The nanobody described here covers a mixed patch on a bacterial DUF4936 domain-containing protein from Pseudomonadota, where a helical stretch, neighbouring strands and two loops come together. Proline, valine and leucine side chains give the patch a nonpolar middle, with arginines and acidic residues around it. All structures and binding effects below are computed rather than measured, and they may be mistaken.

Target sequence: MPCSYYIYYRVAPDKVEDCGPKIRELLAAVEKKTGITGRLLRKRGEPLLWMEVYEHVRDEAQFEWEVADIADQLKVKECLEADTTRHVECFETNA

Starting nanobody sequence: EVQLVESGGGLVQAGGSLRLSCVASGISISNHLLAWYRQPPGNERDWVATIYGSTTYYADSVKGRFTVSRDNAKNTLYLQMNSLEPEDTATYYCWDKDSHIWGQGTLVTVSS

Backbone model:
């Protein structure tokens, strides 16, 4: 059963300008390696809470490895609010 | 054509106040994340303040002295700067994250 991934985190206010391009590059690299097109959203009312959405992931092991590897290579953690992480949730279809 | 134009900079004595304006044209900024940055002479550009809707964020160095605000009817972003210090001397830029546009900057010089 395909899974949809919701990856969310808080961006440090002083890193927003740097972080946007990094995440756009992340989305492009993930799509190139996995074929999965991602979307980047921000929470209404909490504009520094961002969410990446990747739908219909079939090879979960490859996807999780590639996303983690690319995020590490791009140093995405340096854009996050101190002492916080990227949170990963996987949701199946037909709730 | 989309533009952001800053104004209100100038020379002011330490302890003084200035209000900067950033007028947007060619787009509505009412739902955009907007920010002020500054670049001190010979240094890198530093983040100052951010506004999105009614939510605001400030760099520690300006908290309590600077206030960011917006007037959607005038399509304008403001920065009220009080208790200015010589270390606040910089070119101030407005930035619209959602349109990816920077203003040209306005120079603020704080004399001792």
């Amino acid at each position: 059963m395909p899974c949809s991934y919701y990856i969310y985190y808080r961006v440090a206010p002083d890193k927003v300008e740097d972080c946007g391009p990094k995440i756009r590059e992340l989305l492009a690299a993930v799509e190139k390696k996995t074929g999965i097109t991602g979307r980047l959203l921000r929470k209404r009312g909490e504009p520094l809470l961002w969410m990446e959405v990747y739908e219909h992931v079939r090879d979960e092991a490859q996807f999780e490895w590639e996303v983690a590897d690319i995020a590490d290579q791009l140093k995405v953690k340096e854009c996050l609010e101190a002492d916080t992480t990227r949170h990963v949730e996987c949701f199946e279809t037909n709730a | 054509e989309v533009q952001l134009v800053e104004s209100g900079g100038g020379l002011v004595q330490a302890g003084g106040s200035l209000r900067l304006s950033c007028v947007a044209s060619g787009i509505s900024i009412s739902n955009h994340l907007l920010a002020w940055y500054r670049q001190p002479p010979g240094n890198e550009r530093d983040w100052v303040a951010t506004i999105y809707g009614s939510t605001t964020y400030y760099a520690d160095s300006v908290k309590g002295r600077f206030t960011v605000s917006r007037d959607n009817a005038k399509n304008t972003l403001y920065l009220q700067m009080n208790s200015l210090e010589p270390e606040d001397t910089a070119t101030y830029y407005c930035w619209d994250k959602d349109s990816h546009i920077w203003g040209q900057g306005t120079l603020v010089t704080v004399s001792s």

Residues are numbered sequentially along each chain, not by an antibody scheme. In the starting model, the binder's W47 and Y57 rest on the target's P13, with W47 also reaching D14 and Y57 reaching L48. Binder L33 and Y52 lie against target P47, while binder W95 and W102 cover the helical segment at V16 and E17. Target R42 is surrounded by the backbone of N31 and the side chains of Y52, K97 and D98. Every mutation is in the binder, and each variant is built from and compared with the current lead, which at first is the starting design.

The pair Y52I and D98S is predicted to destabilize the complex. In the lead, Y52 in CDR2 lies against target R42 and P47, and D98 in CDR3 forms a salt bridge with R42. Isoleucine lacks the flat ring and serine lacks the charge, so both changes plausibly loosen the hold on that arginine. The variant cannot be placed reliably on the target, and the loss cannot be assigned to either mutation. The starting design remains the lead.

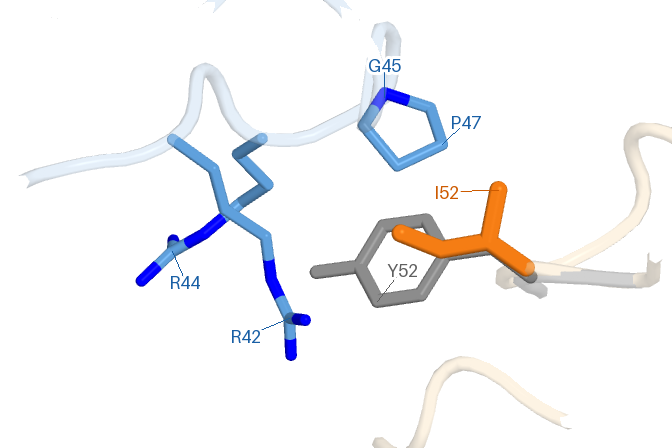
Y52I, laid onto the earlier design's pose near target R42, R44, G45 and P47, with the old side chain in gray, the new one in orange and target residues in blue. These views use one predicted model apiece and draw its polar contacts as dashes; the text counts only contacts that most of the models share.

With H100W, predicted affinity falls. H100 in CDR3 only grazes target R24, and the tryptophan variant has no dependable binding pose. A larger aromatic ring can stack against an arginine, but here the extra bulk may be hard to accommodate. The mutation is dropped.

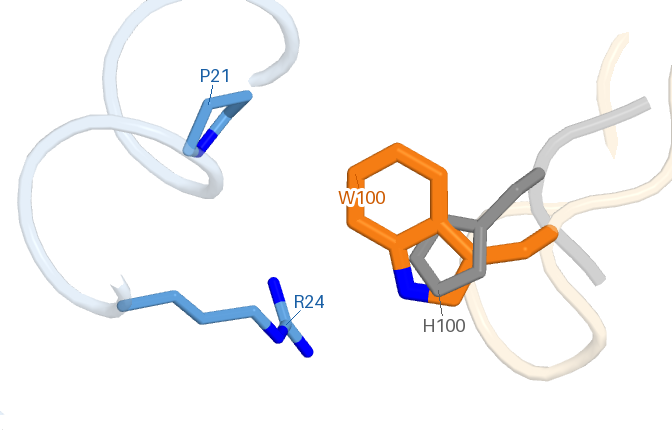
H100W beside target P21 and R24.

K97Q is predicted to stabilize the complex. The CDR3 lysine leans on target V16 and W50, but its positive charge sits close to that of R42. Glutamine keeps the V16 contact, gives up W50 and forms a hydrogen bond with R42. Replacing a repulsive neighbour with a neutral polar one is the likely source of the gain. Binder Y37 also comes to touch target E17, and Y52 reaches G45. This variant becomes the current lead.

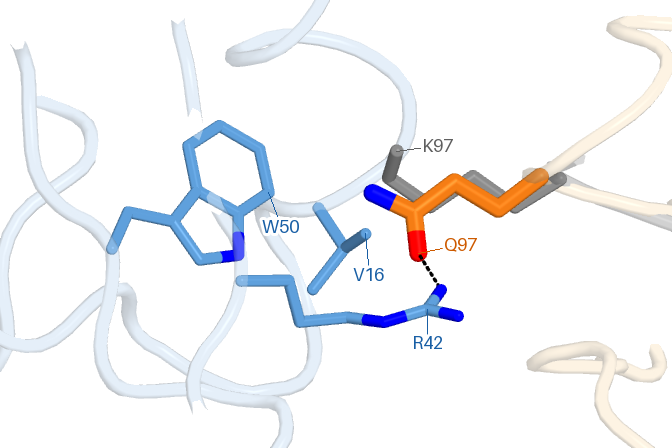
K97Q among target V16, R42 and W50.

G53S leaves predicted binding essentially unchanged. Neither glycine nor serine at this CDR2 position makes a lasting contact with the target, and the loop appears to tolerate a small side chain. The lead keeps G53.

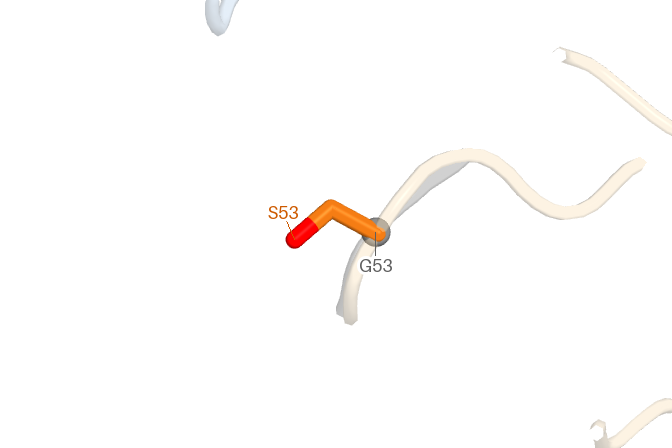
G53S, with no target residue close enough to be drawn.

Combining Y57K with Q97P reduces predicted binding sharply. The first mutation removes the CDR2 ring that covers target P13 and L48, and the second removes the glutamine that touches V16 and hydrogen bonds to R42. No trustworthy pose emerges, so this variant alone cannot show which loss matters more. It is not carried forward.

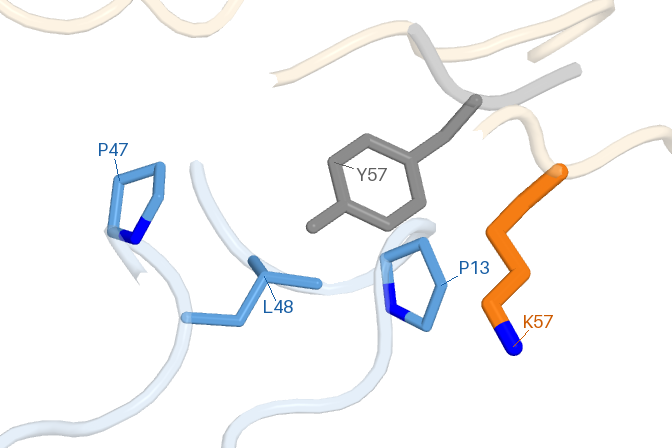
Y57K near target P13, P47 and L48.

Predicted affinity falls steeply with L33E. The CDR1 leucine sits against target P47, in the nonpolar middle of the patch, and the glutamate variant finds no convincing position on the target. A carboxylate there would probably have to shed its water without gaining a good partner in return. L33 stays.

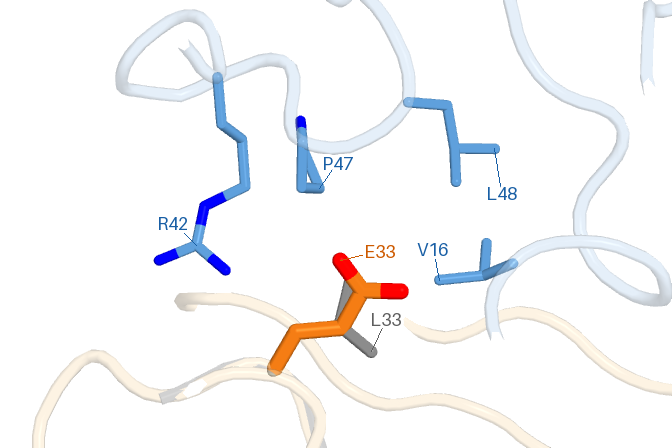
L33E, laid onto the earlier design's pose near target V16, R42, P47 and L48.

On its own, Q97P is predicted to destabilize the complex severely. The model again gives no reliable pose. Proline cannot offer glutamine's hydrogen bond to target R42, and because it restricts the backbone and has no amide hydrogen, it may also distort CDR3. This mutation is enough to account for the result of the earlier pairing with Y57K, and it is discarded.

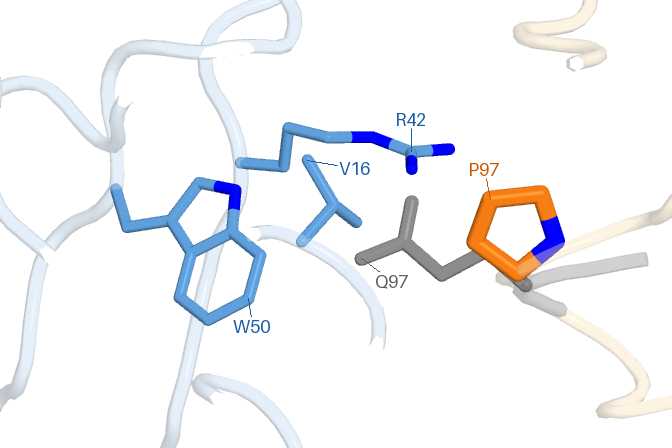
Q97P with target V16, R42 and W50.

Y57K alone makes little difference to predicted binding. Lysine still touches target P13, presumably through its hydrocarbon stem, but no longer reaches L48, which binder L33 and Y52 now contact instead. Q97 trades its hydrogen bond to R42 for simple contact, and the Y37 contact with E17 and the Y52 contact with G45 disappear. These shifts seem to balance, suggesting that a ring at position 57 is not essential in this background. With nothing gained, the lead retains Y57.

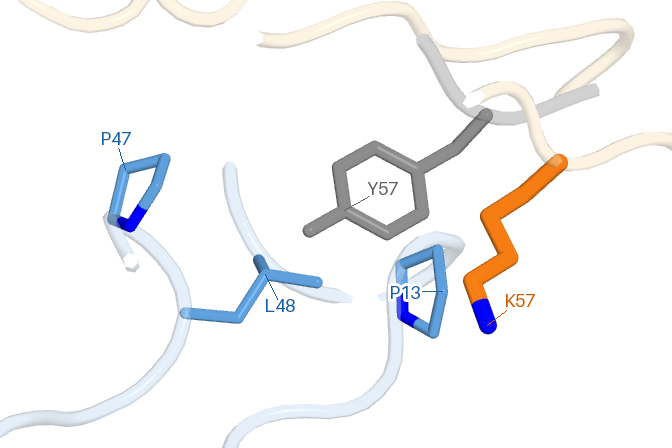
Y57K alongside target P13, P47 and L48.

Predicted affinity rises substantially when G53S and H100E are made together. S53 still has no steady contact with the target. At position 100, however, the histidine that merely brushed target R24 gives way to a glutamate that forms a salt bridge with it. The middle of the interface also closes up: binder L33 adds V16 and L48 to its contacts, and T50 in CDR2 hydrogen bonds to the backbone of P13, although Y37 lets go of E17. Since G53S alone was neutral on this same lead, H100E is the probable driver, though a joint effect is not excluded. Set against the tryptophan result, this suggests that R24 is better met with opposite charge than with bulk. Both mutations enter the current lead.

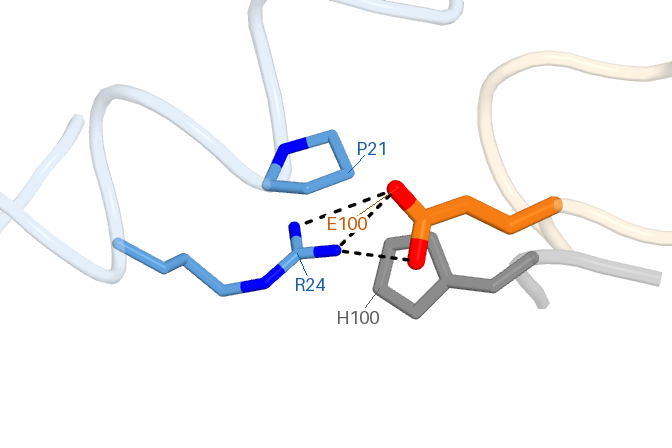
H100E next to target P21 and R24.

S28D strongly reduces predicted binding. This CDR1 position has no persistent target contact as either serine or aspartate, yet the variant loses the L33 contacts with target V16 and L48 and the T50 hydrogen bond to P13. The added charge may alter the loop or the way the nanobody is seated, but no local contact explains so large an effect. The lead keeps S28.

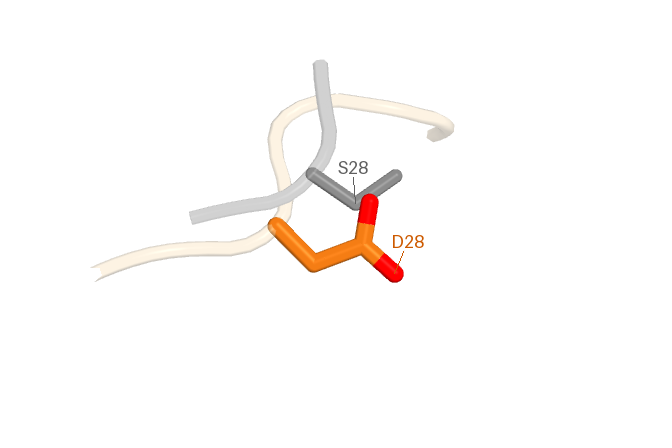
S28D, which has no target residue near enough to appear.

Predicted binding is improved by H32N. Neither residue at this CDR1 position engages the target steadily, and no contact is clearly gained or lost elsewhere, so the contacts leave the gain unexplained. An indirect effect on the neighbouring L33 is conceivable. The variant becomes the current lead, now carrying H32N, G53S, K97Q and H100E.

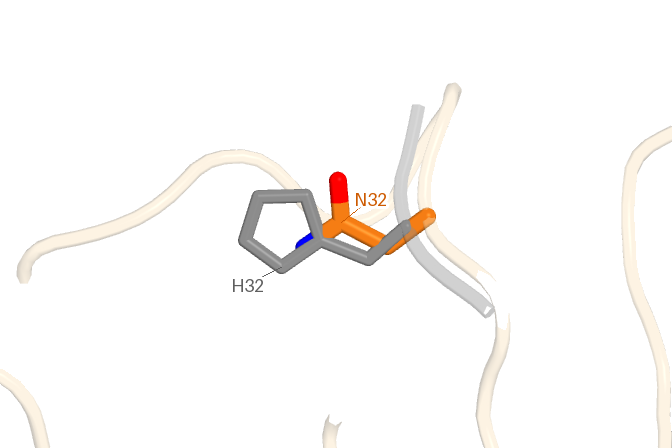
H32N, shown without target residues because none lies close by.

Together, Y52W and Y57S lower predicted affinity. In the current lead, Y52 hydrogen bonds to target R10 and lies across P47 and L48. Tryptophan keeps the nonpolar contacts and extends to P13, but loses the bond to R10. Serine at 57 still touches P13 and falls short of L48. Q97, whose hydrogen bond to R42 has lapsed in this lead, forms it again, without offsetting the losses. Either the missing hydroxyl at 52 or the much smaller side chain at 57 could be responsible, and neither is kept.

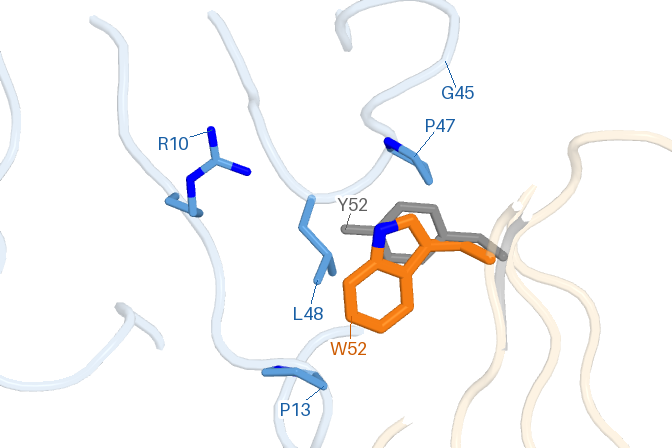
Y52W with target R10, P13, G45, P47 and L48.

The conservative pair T50S and Y57F is predicted to destabilize the complex. Phenylalanine covers target P13 and L48 as tyrosine does. Serine at 50, by contrast, has only a faint contact with P13, whereas threonine both rests on it and hydrogen bonds to its backbone. Binder L33 also slips off V16. The contacts point toward T50S, perhaps because threonine's methyl group helps hold the hydroxyl in place, but the mutations are not tested separately. The lead is unchanged.

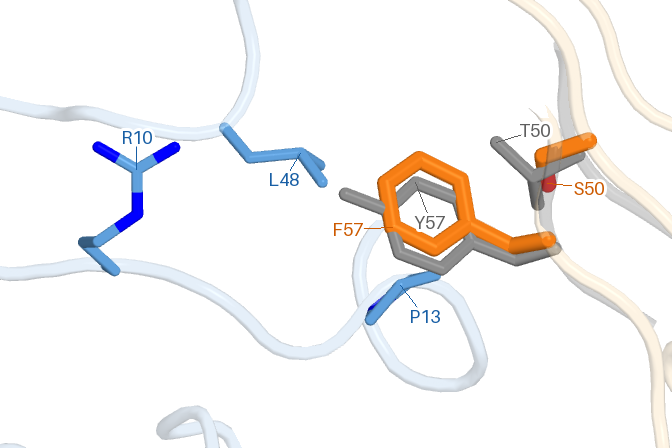
Y57F and T50S near target R10, P13 and L48.

W95K causes a large fall in predicted affinity. The tryptophan at the base of CDR3 spreads over target V16 and E17, and with lysine the model cannot settle on a pose. Although lysine could in principle pair with E17, a thin, flexible chain seems a poor replacement for the broad ring. W95 is retained.

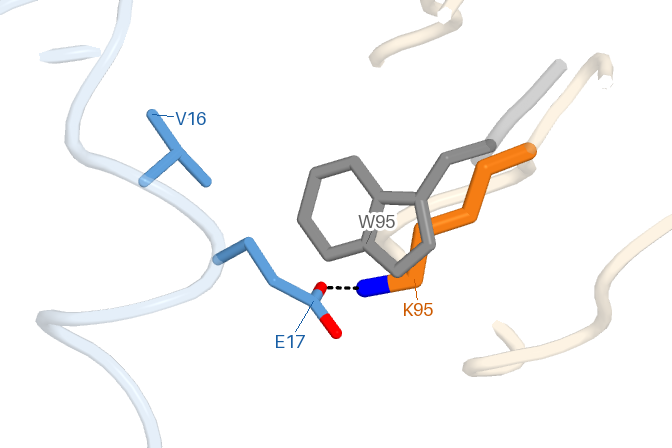
W95K facing target V16 and E17.

Predicted binding is greatly reduced by Y57L with W95H. Leucine replaces the ring over target P13 and L48, histidine puts a smaller, more polar ring over V16 and E17, and no credible pose results. The earlier tolerance of Y57K and sensitivity to W95K make position 95 the likelier cause, though this variant does not isolate it. Both mutations are dropped.

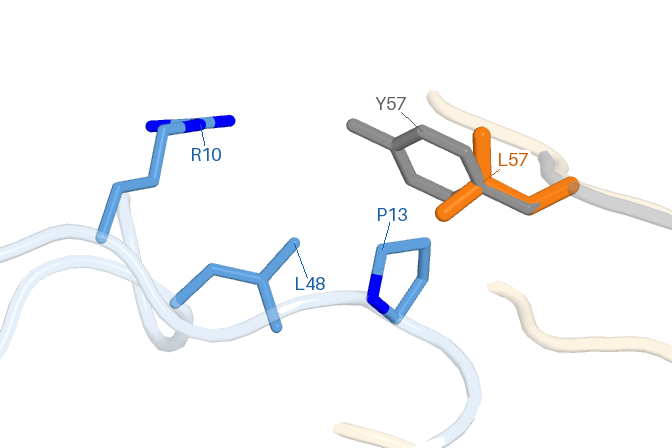
Y57L, laid onto the earlier design's pose near target R10, P13 and L48.

For Y52L combined with Y57W, predicted affinity falls. Leucine at 52 touches target P47 but loses L48 and the hydrogen bond to R10. Tryptophan at 57 preserves the contacts with P13 and L48, while binder L33 comes away from P47 and W47 from P13. The smaller residue at 52 may leave a gap, or the larger one at 57 may push its neighbours off the surface. Both tyrosines stay in the lead.

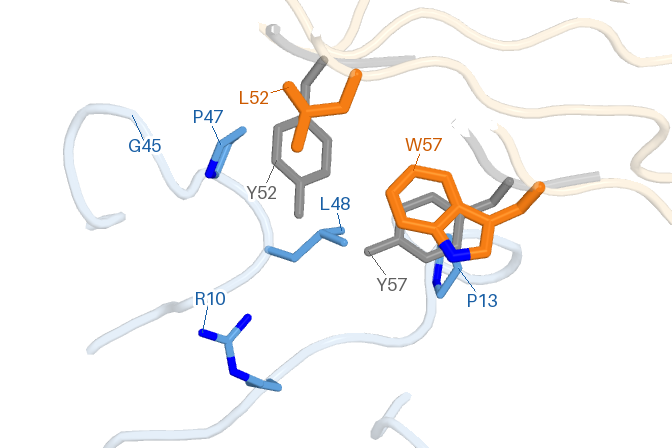
Y52L and Y57W around target R10, P13, G45, P47 and L48.

L33M is predicted to destabilize the complex markedly. Methionine touches the same target residues as leucine, namely V16, P47 and L48, so the differences lie nearby. Binder T50 loses both its contact and its hydrogen bond with P13, and Y52 shifts from L48 toward G45. Q97 regains a hydrogen bond to R42, again without rescue. The longer, unbranched chain probably changes how CDR2 sits, which suggests that shape matters at 33 as well as hydrophobicity. The mutation is not adopted.

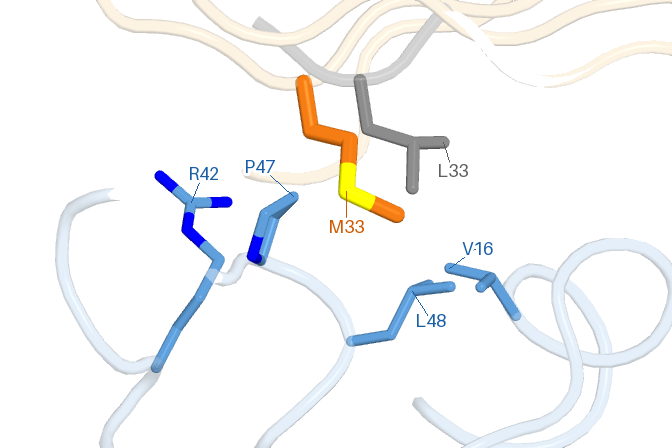
L33M among target V16, R42, P47 and L48.

With L33I and D98E, predicted binding is much reduced. Isoleucine keeps target V16 and P47 but misses L48. Glutamate at 98 has the same charge as aspartate, yet loses the R42 salt bridge and finds no other steady partner. R42 instead takes hydrogen bonds from Q97 and the backbone of N31, while Q97's nonpolar contact with it, T50's with P13 and Y52's with L48 are lost. Altered branching at 33 and extra length at 98 could each contribute, and neither is carried forward.

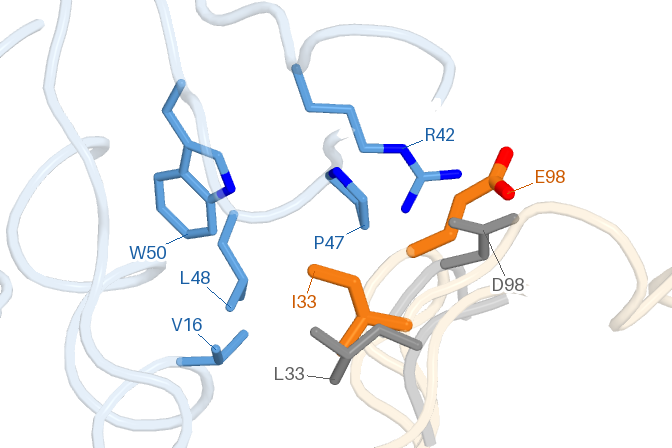
L33I and D98E with target V16, R42, P47, L48 and W50.

The best design overall carries H32N, G53S, K97Q and H100E. It has a confidently modelled interface, and its predicted binding is greatly improved over the start.

Final nanobody sequence: EVQLVESGGGLVQAGGSLRLSCVASGISISNNLLAWYRQPPGNERDWVATIYSSTTYYADSVKGRFTVSRDNAKNTLYLQMNSLEPEDTATYYCWDQDSEIWGQGTLVTVSS

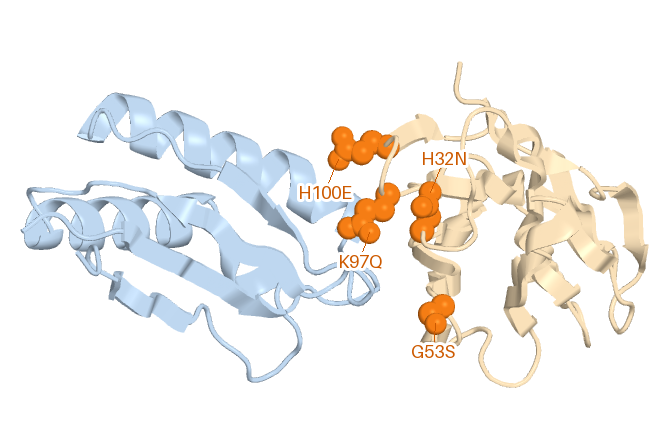
The whole final complex, with the target in pale blue, the binder in pale orange and side chains that differ from the start as orange spheres.

Against this target, the predictions favor a closely fitted nonpolar centre flanked by acidic partners for the arginines. In the centre, they favor leucine at binder position 33 against target V16, P47 and L48, and tryptophan at 95 over V16 and E17. Framework residues W47, on P13 and D14, and Y37 and W102, on E17, complete the cover but were never varied. In CDR2, T50 bonds to the P13 backbone and Y52 joins a hydrogen bond with R10 to contact with P47 and L48, although the case for both rests on paired mutations. Position 57 appears more forgiving, with nothing tried surpassing tyrosine.

At the charged rim, the predictions favor glutamate at binder position 100 for target R24 and aspartate at 98 for R42. Position 97 is best served by neutral glutamine, which in the final model touches V16 and R42 and hydrogen bonds to the backbone of P47. Asparagine is preferred at 32 for reasons the contacts do not reveal, and serine at 53 seems harmless. The changes predicted to be unfavorable are positive charge or proline at 97, tryptophan at 100, loss of the large ring at 95, aspartate at 28, and a charged or differently shaped side chain at 33.